Client: The target is acylphosphatase from Alphaproteobacteria: MADQQVRLLITGRVQGVWYRGWTVETATKLGLKGWVRNLMSGQVEAVAQGDESSIDALIKACHDGPQLASVESIDVTEDNSPLDDVDDFRQIK

The starting nanobody, numbered sequentially along its chain, is: EVQLVESGGGVVQPGRSLRLSCAASGFTISRYWMHWVRQAPGKGLEWIGNIFRSGVTIYNPSLKSLVTISRDDSTNTLYLQMNSLRAEDTAIYYCARNSPGYGSASGNLYYIDSWGKGTLVTVSS

Modelled complex:
């Protein structure tokens, strides 16, 4: 099983537009594990774990986002942080 | 030695289609995120889109209806299909490789570690 884990840093008009809830729904449909949160900078941050094609599909979907969002950039990095006891995709604080 | 060689450019009439090729050598194209980028005369670089290792593609929203990126792993070649060409599509078109481990899904070119020489497309009646 060649699961990967990535960190997304999403910049734009992405807070207050249902972006996190939309991301949870989308990642769940793709079978991904991890989380999404708002940062004090105004960015949205996510960690996603799963197979590479599902992660790529999430990134593509996040590029569009929900209708009210306006995504300016998504930076993607490899992530090695532990996801202990995570078996779904959820919002965190 | 990593090399990217674009071909297929030339003069084309408005409304026509054109397919560009990028022959890659020195690396396996399917192991990298690959991009197409263009530069119109007197303008900055404009990201067209990318293809992930999985084959998933993302496009610049302003060009999404006009372009398709594909890859032939057996020939180590990247393609850009352009349809309904307009005079504003006149540009030098570049094939580009993303560095491993990092990337942008929105046209941040900072992560590109190799560029092709470019191929000129001129859309003119």
């Amino acid at each position: 099983m060649a699961d990967q884990q990535v960190r997304l840093l999403i910049t734009g008009r992405v807070q207050g537009v249902w972006y996190r809830g939309w991301t949870v729904e989308t990642a769940t449909k793709l079978g991904l594990k991890g989380w999404v949160r708002n940062l004090m900078s105004g960015q949205v941050e996510a960690v996603a774990q799963g197979d590479e094609s599902s992660i790529d599909a999430l990134i593509k979907a996040c590029h569009d986002g929900p209708q009210l969002a306006s995504v300016e950039s998504i930076d993607v990095t490899e992530d090695n942080s532990p996801l202990d006891d995570v078996d779904d995709f959820r919002q965190i604080k | 030695e990593v090399q990217l060689v674009e071909s297929g450019g030339g003069v084309v009439q408005p409304g026509r289609s054109l397919r560009l090729s990028c022959a890659a050598s020195g690396f396996t194209i399917s192991r990298y995120w690959m991009h197409w980028v263009r530069q119109a005369p007197g303008k900055g670089l404009e990201w067209i889109g990318n293809i992930f290792r999985s084959g998933v593609t993302i496009y610049n929203p302003s060009l999404k209806s006009l372009v398709t990126i594909s890859r032939d792993d057996s020939t180590n070649t990247l393609y850009l299909q352009m349809n309904s060409l307009r005079a504003e599509d006149t540009a030098i078109y570049y094939c580009a490789r993303n560095s491993p481990g990092y990337g942008s899904a929105s046209g941040n070119l900072y992560y590109i570690d190799s560029w092709g020489k470019g191929t000129l497309v001129t859309v003119s009646s």

Consultant: All the structures and binding outcomes discussed here come from computation, not measurement.

Client: What do S106T and Y111H do in the binder's CDR3?

Consultant: Predicted affinity decreases sharply. Originally, S106 rests against target S73 and hydrogen-bonds to the backbone of target I74, while Y111 hydrogen-bonds to target D75. The variant has no reliable docking, and either substitution could be responsible. The starting sequence remains the working design.

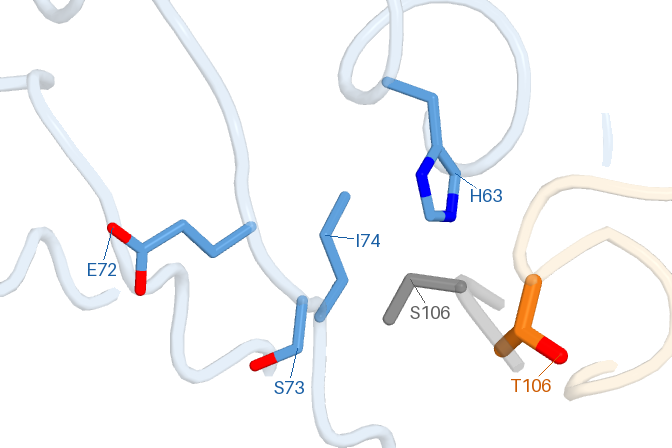
S106T beside target H63, E72, S73 and I74, with the old side chain gray, the new one orange and target residues blue. In every panel, a dashed line is a polar contact in that particular model; a bond that most other predictions lack is treated as absent in the text.

Client: What about Y59K in CDR2?

Consultant: It scores far below the working design. Y59 only grazes target H63, so direct contacts don't explain why the variant lacks a convincing pose. The aromatic ring may support the nanobody's own structure.

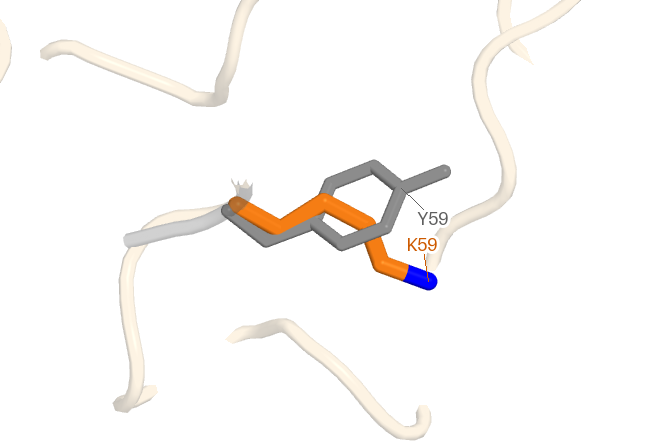
Y59K laid onto the earlier design's pose, with no target residue close enough to draw.

Client: And V56I in CDR2 with Y102H in CDR3?

Consultant: Predicted affinity increases, and both enter the working design. V56 packs against target D56 and K60; the larger isoleucine keeps those contacts and also reaches A57 on the same helix. H102 lies against target T77, as the tyrosine does. Fuller packing on the helix is a plausible reason, though the two substitutions aren't separated.

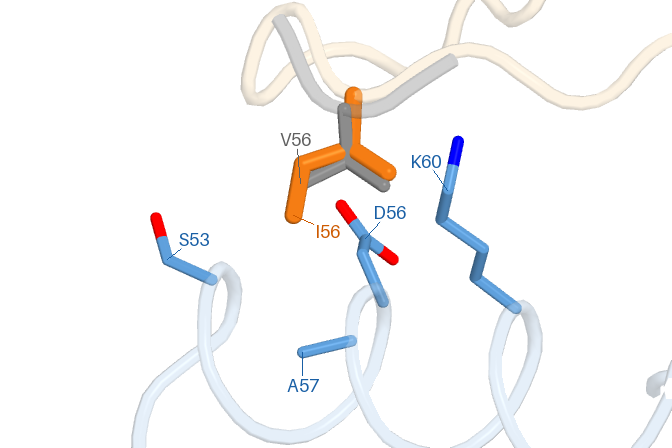
V56I with target S53, D56, A57 and K60.

Client: How do R53T in CDR2 and G103Y in CDR3 fare?

Consultant: The pair is predicted to bind much more weakly. R53's salt bridge and packing with target E52 give way to a hydrogen bond from threonine, and binder S54 loses contact with target S53. Y103 keeps the backbone hydrogen bond to target V76 and adds packing there, while binder W33 reaches target I59. Those gains may not repay the lost charge pairing, or the loop may need glycine's flexibility.

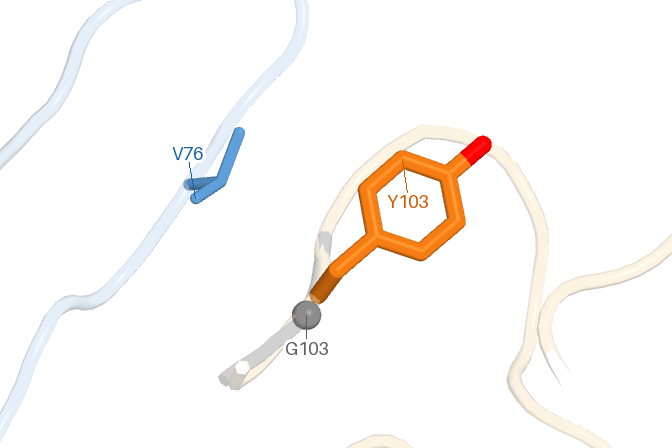
G103Y beside target V76.

Client: Suppose a step combines Y32T in CDR1 with the reversal H102Y?

Consultant: That scores below the working design. Neither residue at binder position 32 steadily touches the target, and either ring at 102 meets target T77. Elsewhere, binder N108 gains a hydrogen bond to target D75, while binder A105 loses its backbone bond to target H63. The contacts give no clear cause.

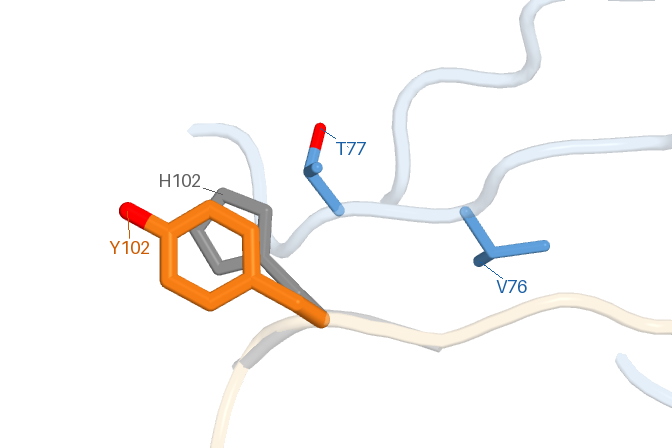
H102Y with target V76 and T77.

Client: What does S106G do alone?

Consultant: Predicted affinity is essentially unchanged, and the working design keeps serine. Glycine gives up the packing on target S73 and the bond to target I74, and binder A105 loses its bond to target H63. However, binder S104 now hydrogen-bonds to target D75 and the I74 backbone, and binder W47 meets target H63. These contacts seem to compensate.

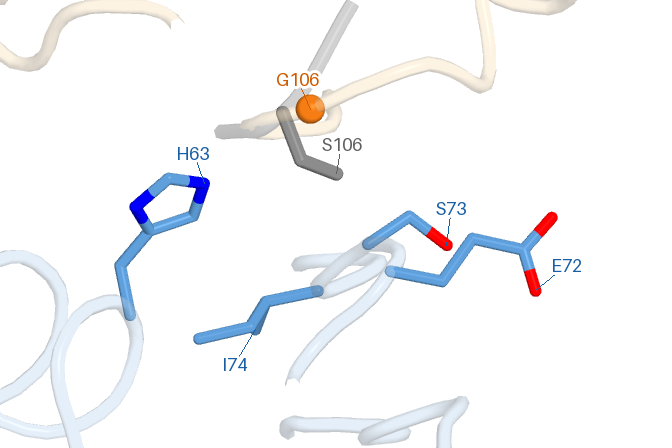
S106G with target H63, E72, S73 and I74.

Client: What happens with F52H in CDR2 and G101K in CDR3?

Consultant: There is a large decrease in predicted affinity. F52 packs against target D56 and I59, and G101 pairs backbone to backbone with target E78. The variant cannot be placed with confidence. Histidine may be too polar for that helix patch, or lysine may distort the loop.

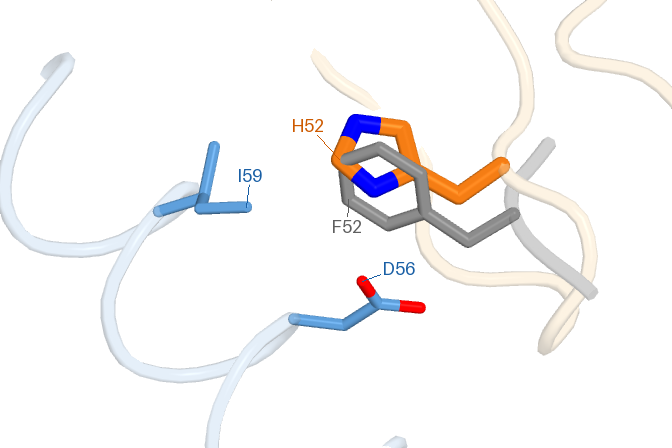
F52H beside target D56 and I59.

Client: And H102Y together with S104G, both in CDR3?

Consultant: This variant scores far below the working design. Beforehand, H102 sits against target T77, and S104 only brushes target I74 and D75; afterwards, no dependable pose emerges. Another glycine could make the loop too flexible, but this step doesn't isolate it.

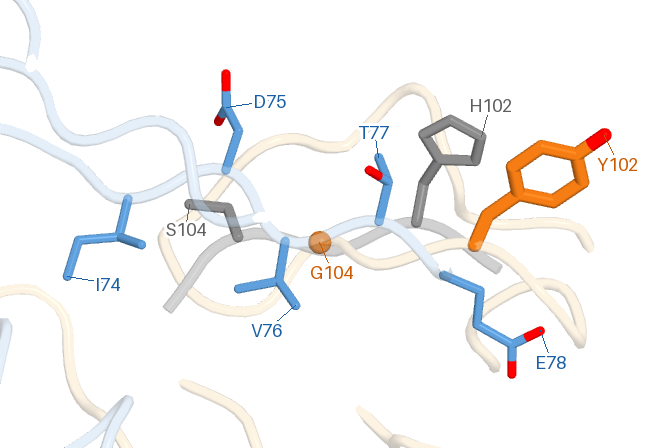
H102Y and S104G with target I74, D75, V76, T77 and E78.

Client: How about T57D in CDR2 with S104F?

Consultant: It is predicted to bind more weakly. D57 keeps threonine's backbone bond to target K60 and adds a salt bridge to it, while F104 gains a backbone bond with target V76. However, binder R53 loses packing on target E52, binder A105 loses its bond to target H63, and binder S106 shifts from target S73 to H63. New contacts can evidently come at a cost elsewhere.

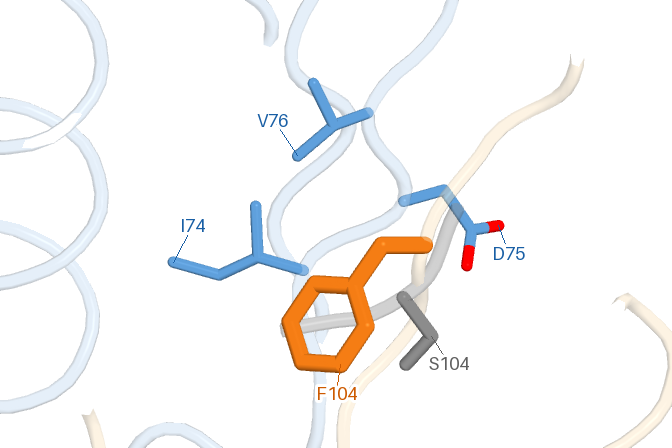
S104F with target I74, D75 and V76.

Client: What of the CDR3 neighbours S104I and A105H?

Consultant: Predicted affinity decreases steeply. In the working design, S104 makes little contact, but A105's backbone hydrogen-bonds to target H63 and I74. Two bulkier side chains might crowd this stretch, although there is no trustworthy pose to confirm it.

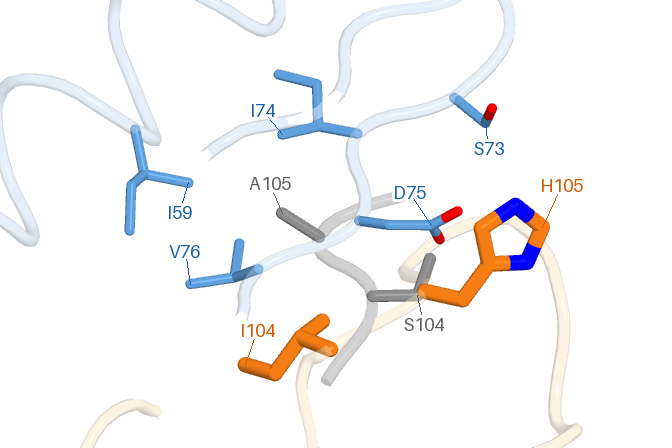
A105H and S104I laid onto the earlier design's pose, with target I59, S73, I74, D75 and V76.

Client: And S104W with Y111N?

Consultant: The pair scores far below the working design and finds no convincing docking. At this stage S104 and Y111 both touch target D75 only lightly, so lost contacts explain little. Tryptophan's bulk or the removal of the tyrosine ring could reshape CDR3.

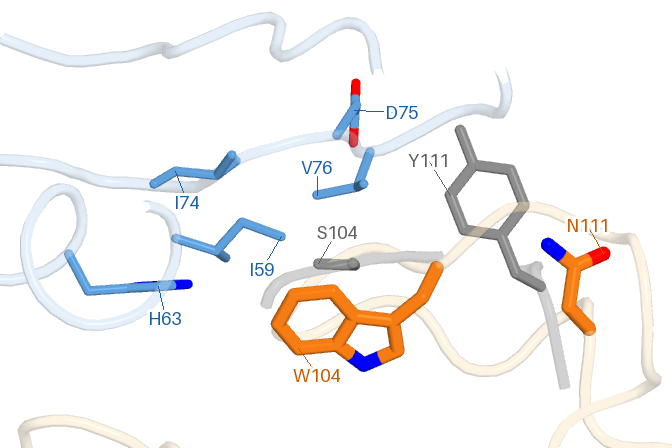
S104W and Y111N with target I59, H63, I74, D75 and V76.

Client: What comes of I56L with S106I?

Consultant: Predicted affinity decreases, and the nanobody docks differently. I56 covers target D56, A57 and K60, whereas L56 meets K60 and H63. Binder position 106 leaves target S73 and I74 for L30 and A57. Isoleucine cannot make serine's side-chain hydrogen bond, but glycine is tolerated there, so added bulk or leucine's different shape seems a likelier cause.

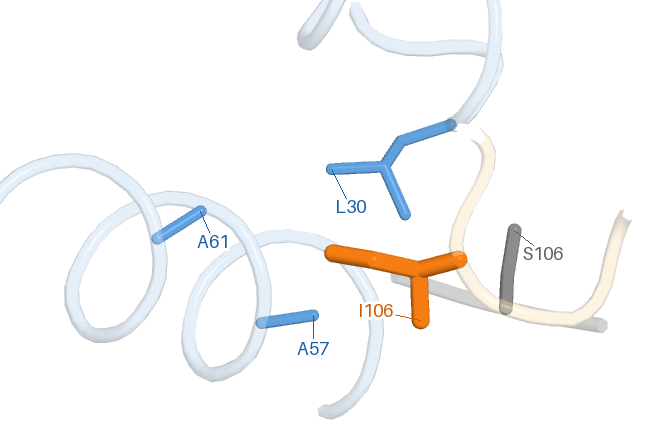
S106I with target L30, A57 and A61, the old binder laid onto the new pose.

Client: What does A105V do by itself?

Consultant: It is predicted to bind more tightly and joins the working design. Valine keeps the backbone pairing with target I74 and packs against both I74 and H63, replacing alanine's backbone bond to H63. Binder S104 now hydrogen-bonds to target D75 and the I74 backbone, as binder S106 releases target S73 and I74. A modestly larger hydrophobic group appears to fill space between the target's helix and strand.

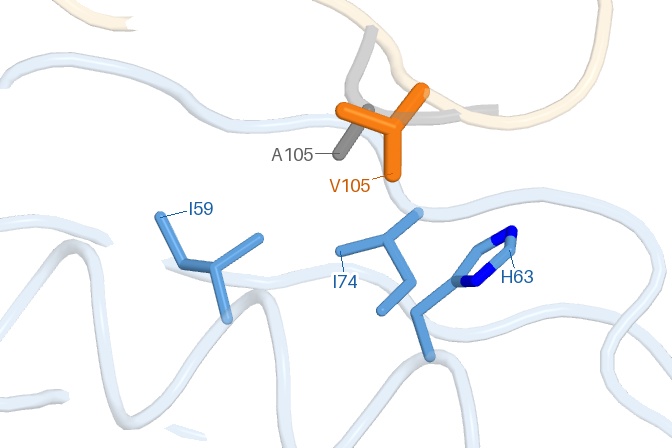
A105V with target I59, H63 and I74.

Client: How does CDR2 respond to R53Y and I58E?

Consultant: Predicted affinity decreases greatly, with no reliable pose. Tyrosine cannot reproduce R53's salt bridge to target E52. I58 normally nestles against target I59, K60 and H63, where partly burying a glutamate would probably be costly. Either could account for the result.

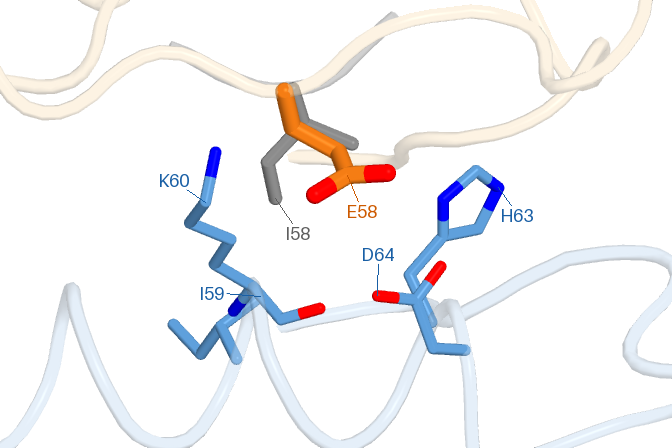
I58E with target I59, K60, H63 and D64.

Client: And I58Y alone?

Consultant: It scores far below the working design. Tyrosine still packs against target K60 and H63 and adds a hydrogen bond to H63, but loses target I59. In the binder's framework, P61 leaves target H63, and K64 loses a salt bridge to target D64. New contacts from binder S54 to target D56 and binder V105 to target I59 apparently don't compensate. The site seems to suit a compact aliphatic side chain.

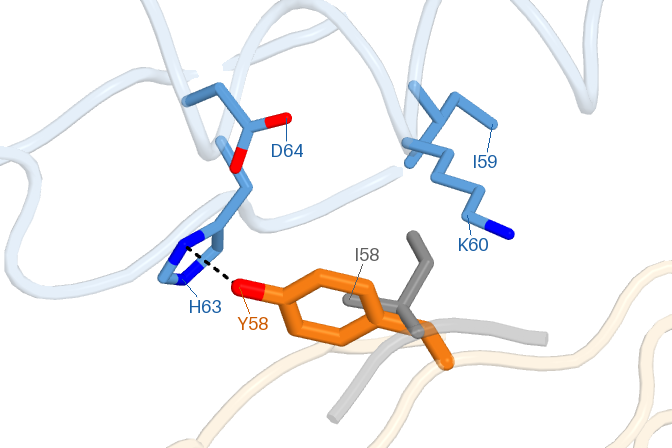
I58Y with target I59, K60, H63 and D64.

Client: What about S54A in CDR2 with S104Y?

Consultant: This variant is predicted to bind far more weakly. Alanine loses S54's hydrogen bond to target D56 and most of its contact with target S53. Y104 leans on target D75 in place of serine's bonds to I74 and D75, and binder K64's salt bridge disappears. Both small hydroxyl side chains may matter, though their shares are unknown.

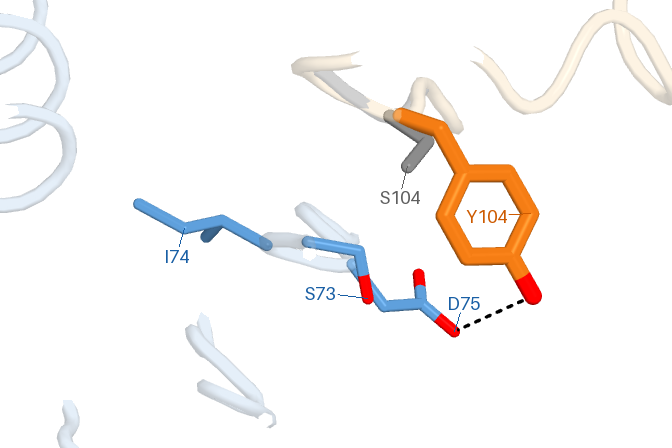
S104Y with target S73, I74 and D75.

Client: What happens with S104G on its own?

Consultant: Predicted affinity decreases sharply, and the variant has no dependable placement. Glycine removes the hydroxyl that bonds to target D75 and the I74 backbone. It may also loosen the loop, which would fit the earlier step with H102Y, where serine has little contact to lose.

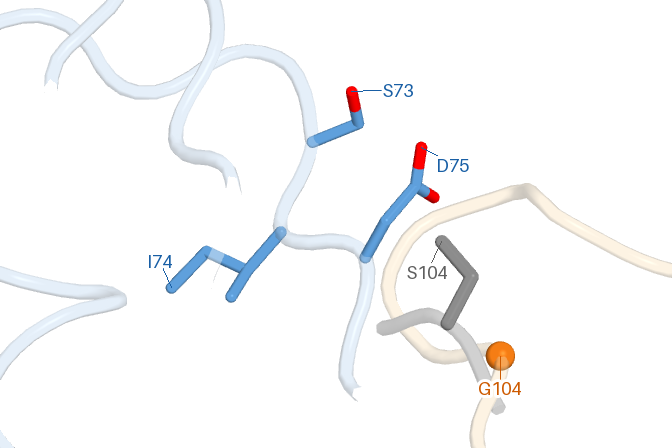
S104G with target S73, I74 and D75.

Client: And Y59W in CDR2?

Consultant: It scores below the working design. Tyrosine skims target H63, and tryptophan only skims K60 and H63. Binder V105 and S106 gain packing on target I59 and S73 respectively, but binder K64 loses its salt bridge to target D64. The effect is probably indirect, with an aromatic replacement seemingly less disruptive than lysine.

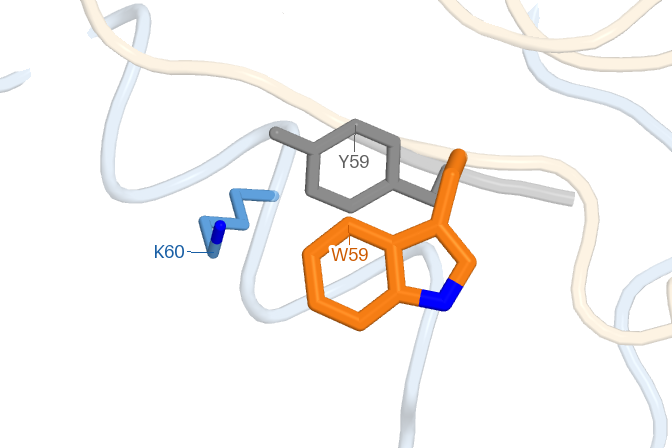
Y59W beside target K60.

Client: Which design is best overall?

Consultant: The one carrying V56I, Y102H and A105V, which is predicted to bind far more tightly than the start: EVQLVESGGGVVQPGRSLRLSCAASGFTISRYWMHWVRQAPGKGLEWIGNIFRSGITIYNPSLKSLVTISRDDSTNTLYLQMNSLRAEDTAIYYCARNSPGHGSVSGNLYYIDSWGKGTLVTVSS

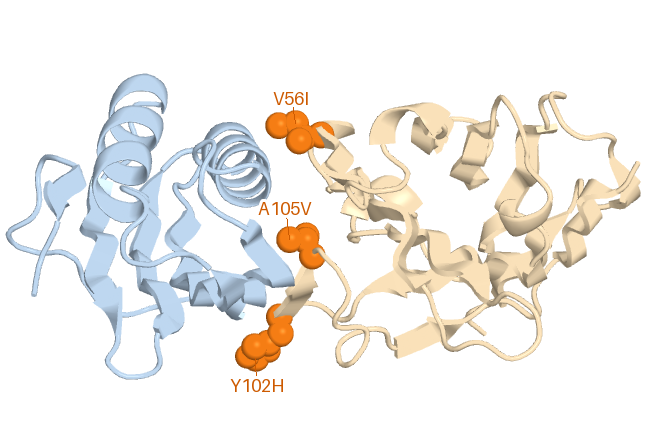
The whole final complex, target pale blue and binder pale orange, with side chains that differ from the start as orange spheres.

Client: So what does this target want from a binder?

Consultant: Along its helical surface, the predictions favor hydrophobic packing from binder F52, I56 and I58, flanked by polar partners: R53 for target E52, S54 for target D56, and framework K64 for target D64.

Along its strand, they favor backbone pairing from binder G101, G103 and V105 to target E78, V76 and I74. Valine at 105 supplies compact packing, serine at 104 supplies hydrogen bonds, and binder W33 and H102 cover target V76 and T77. Binder position 106 tolerates glycine, at least alongside A105.

The predictions also favor keeping binder Y59 despite its slight contact, and avoiding tyrosine at 58 or glycine at 104. Bulky residues at 104 and replacements for R53 look unfavorable too, though that evidence comes only from paired substitutions.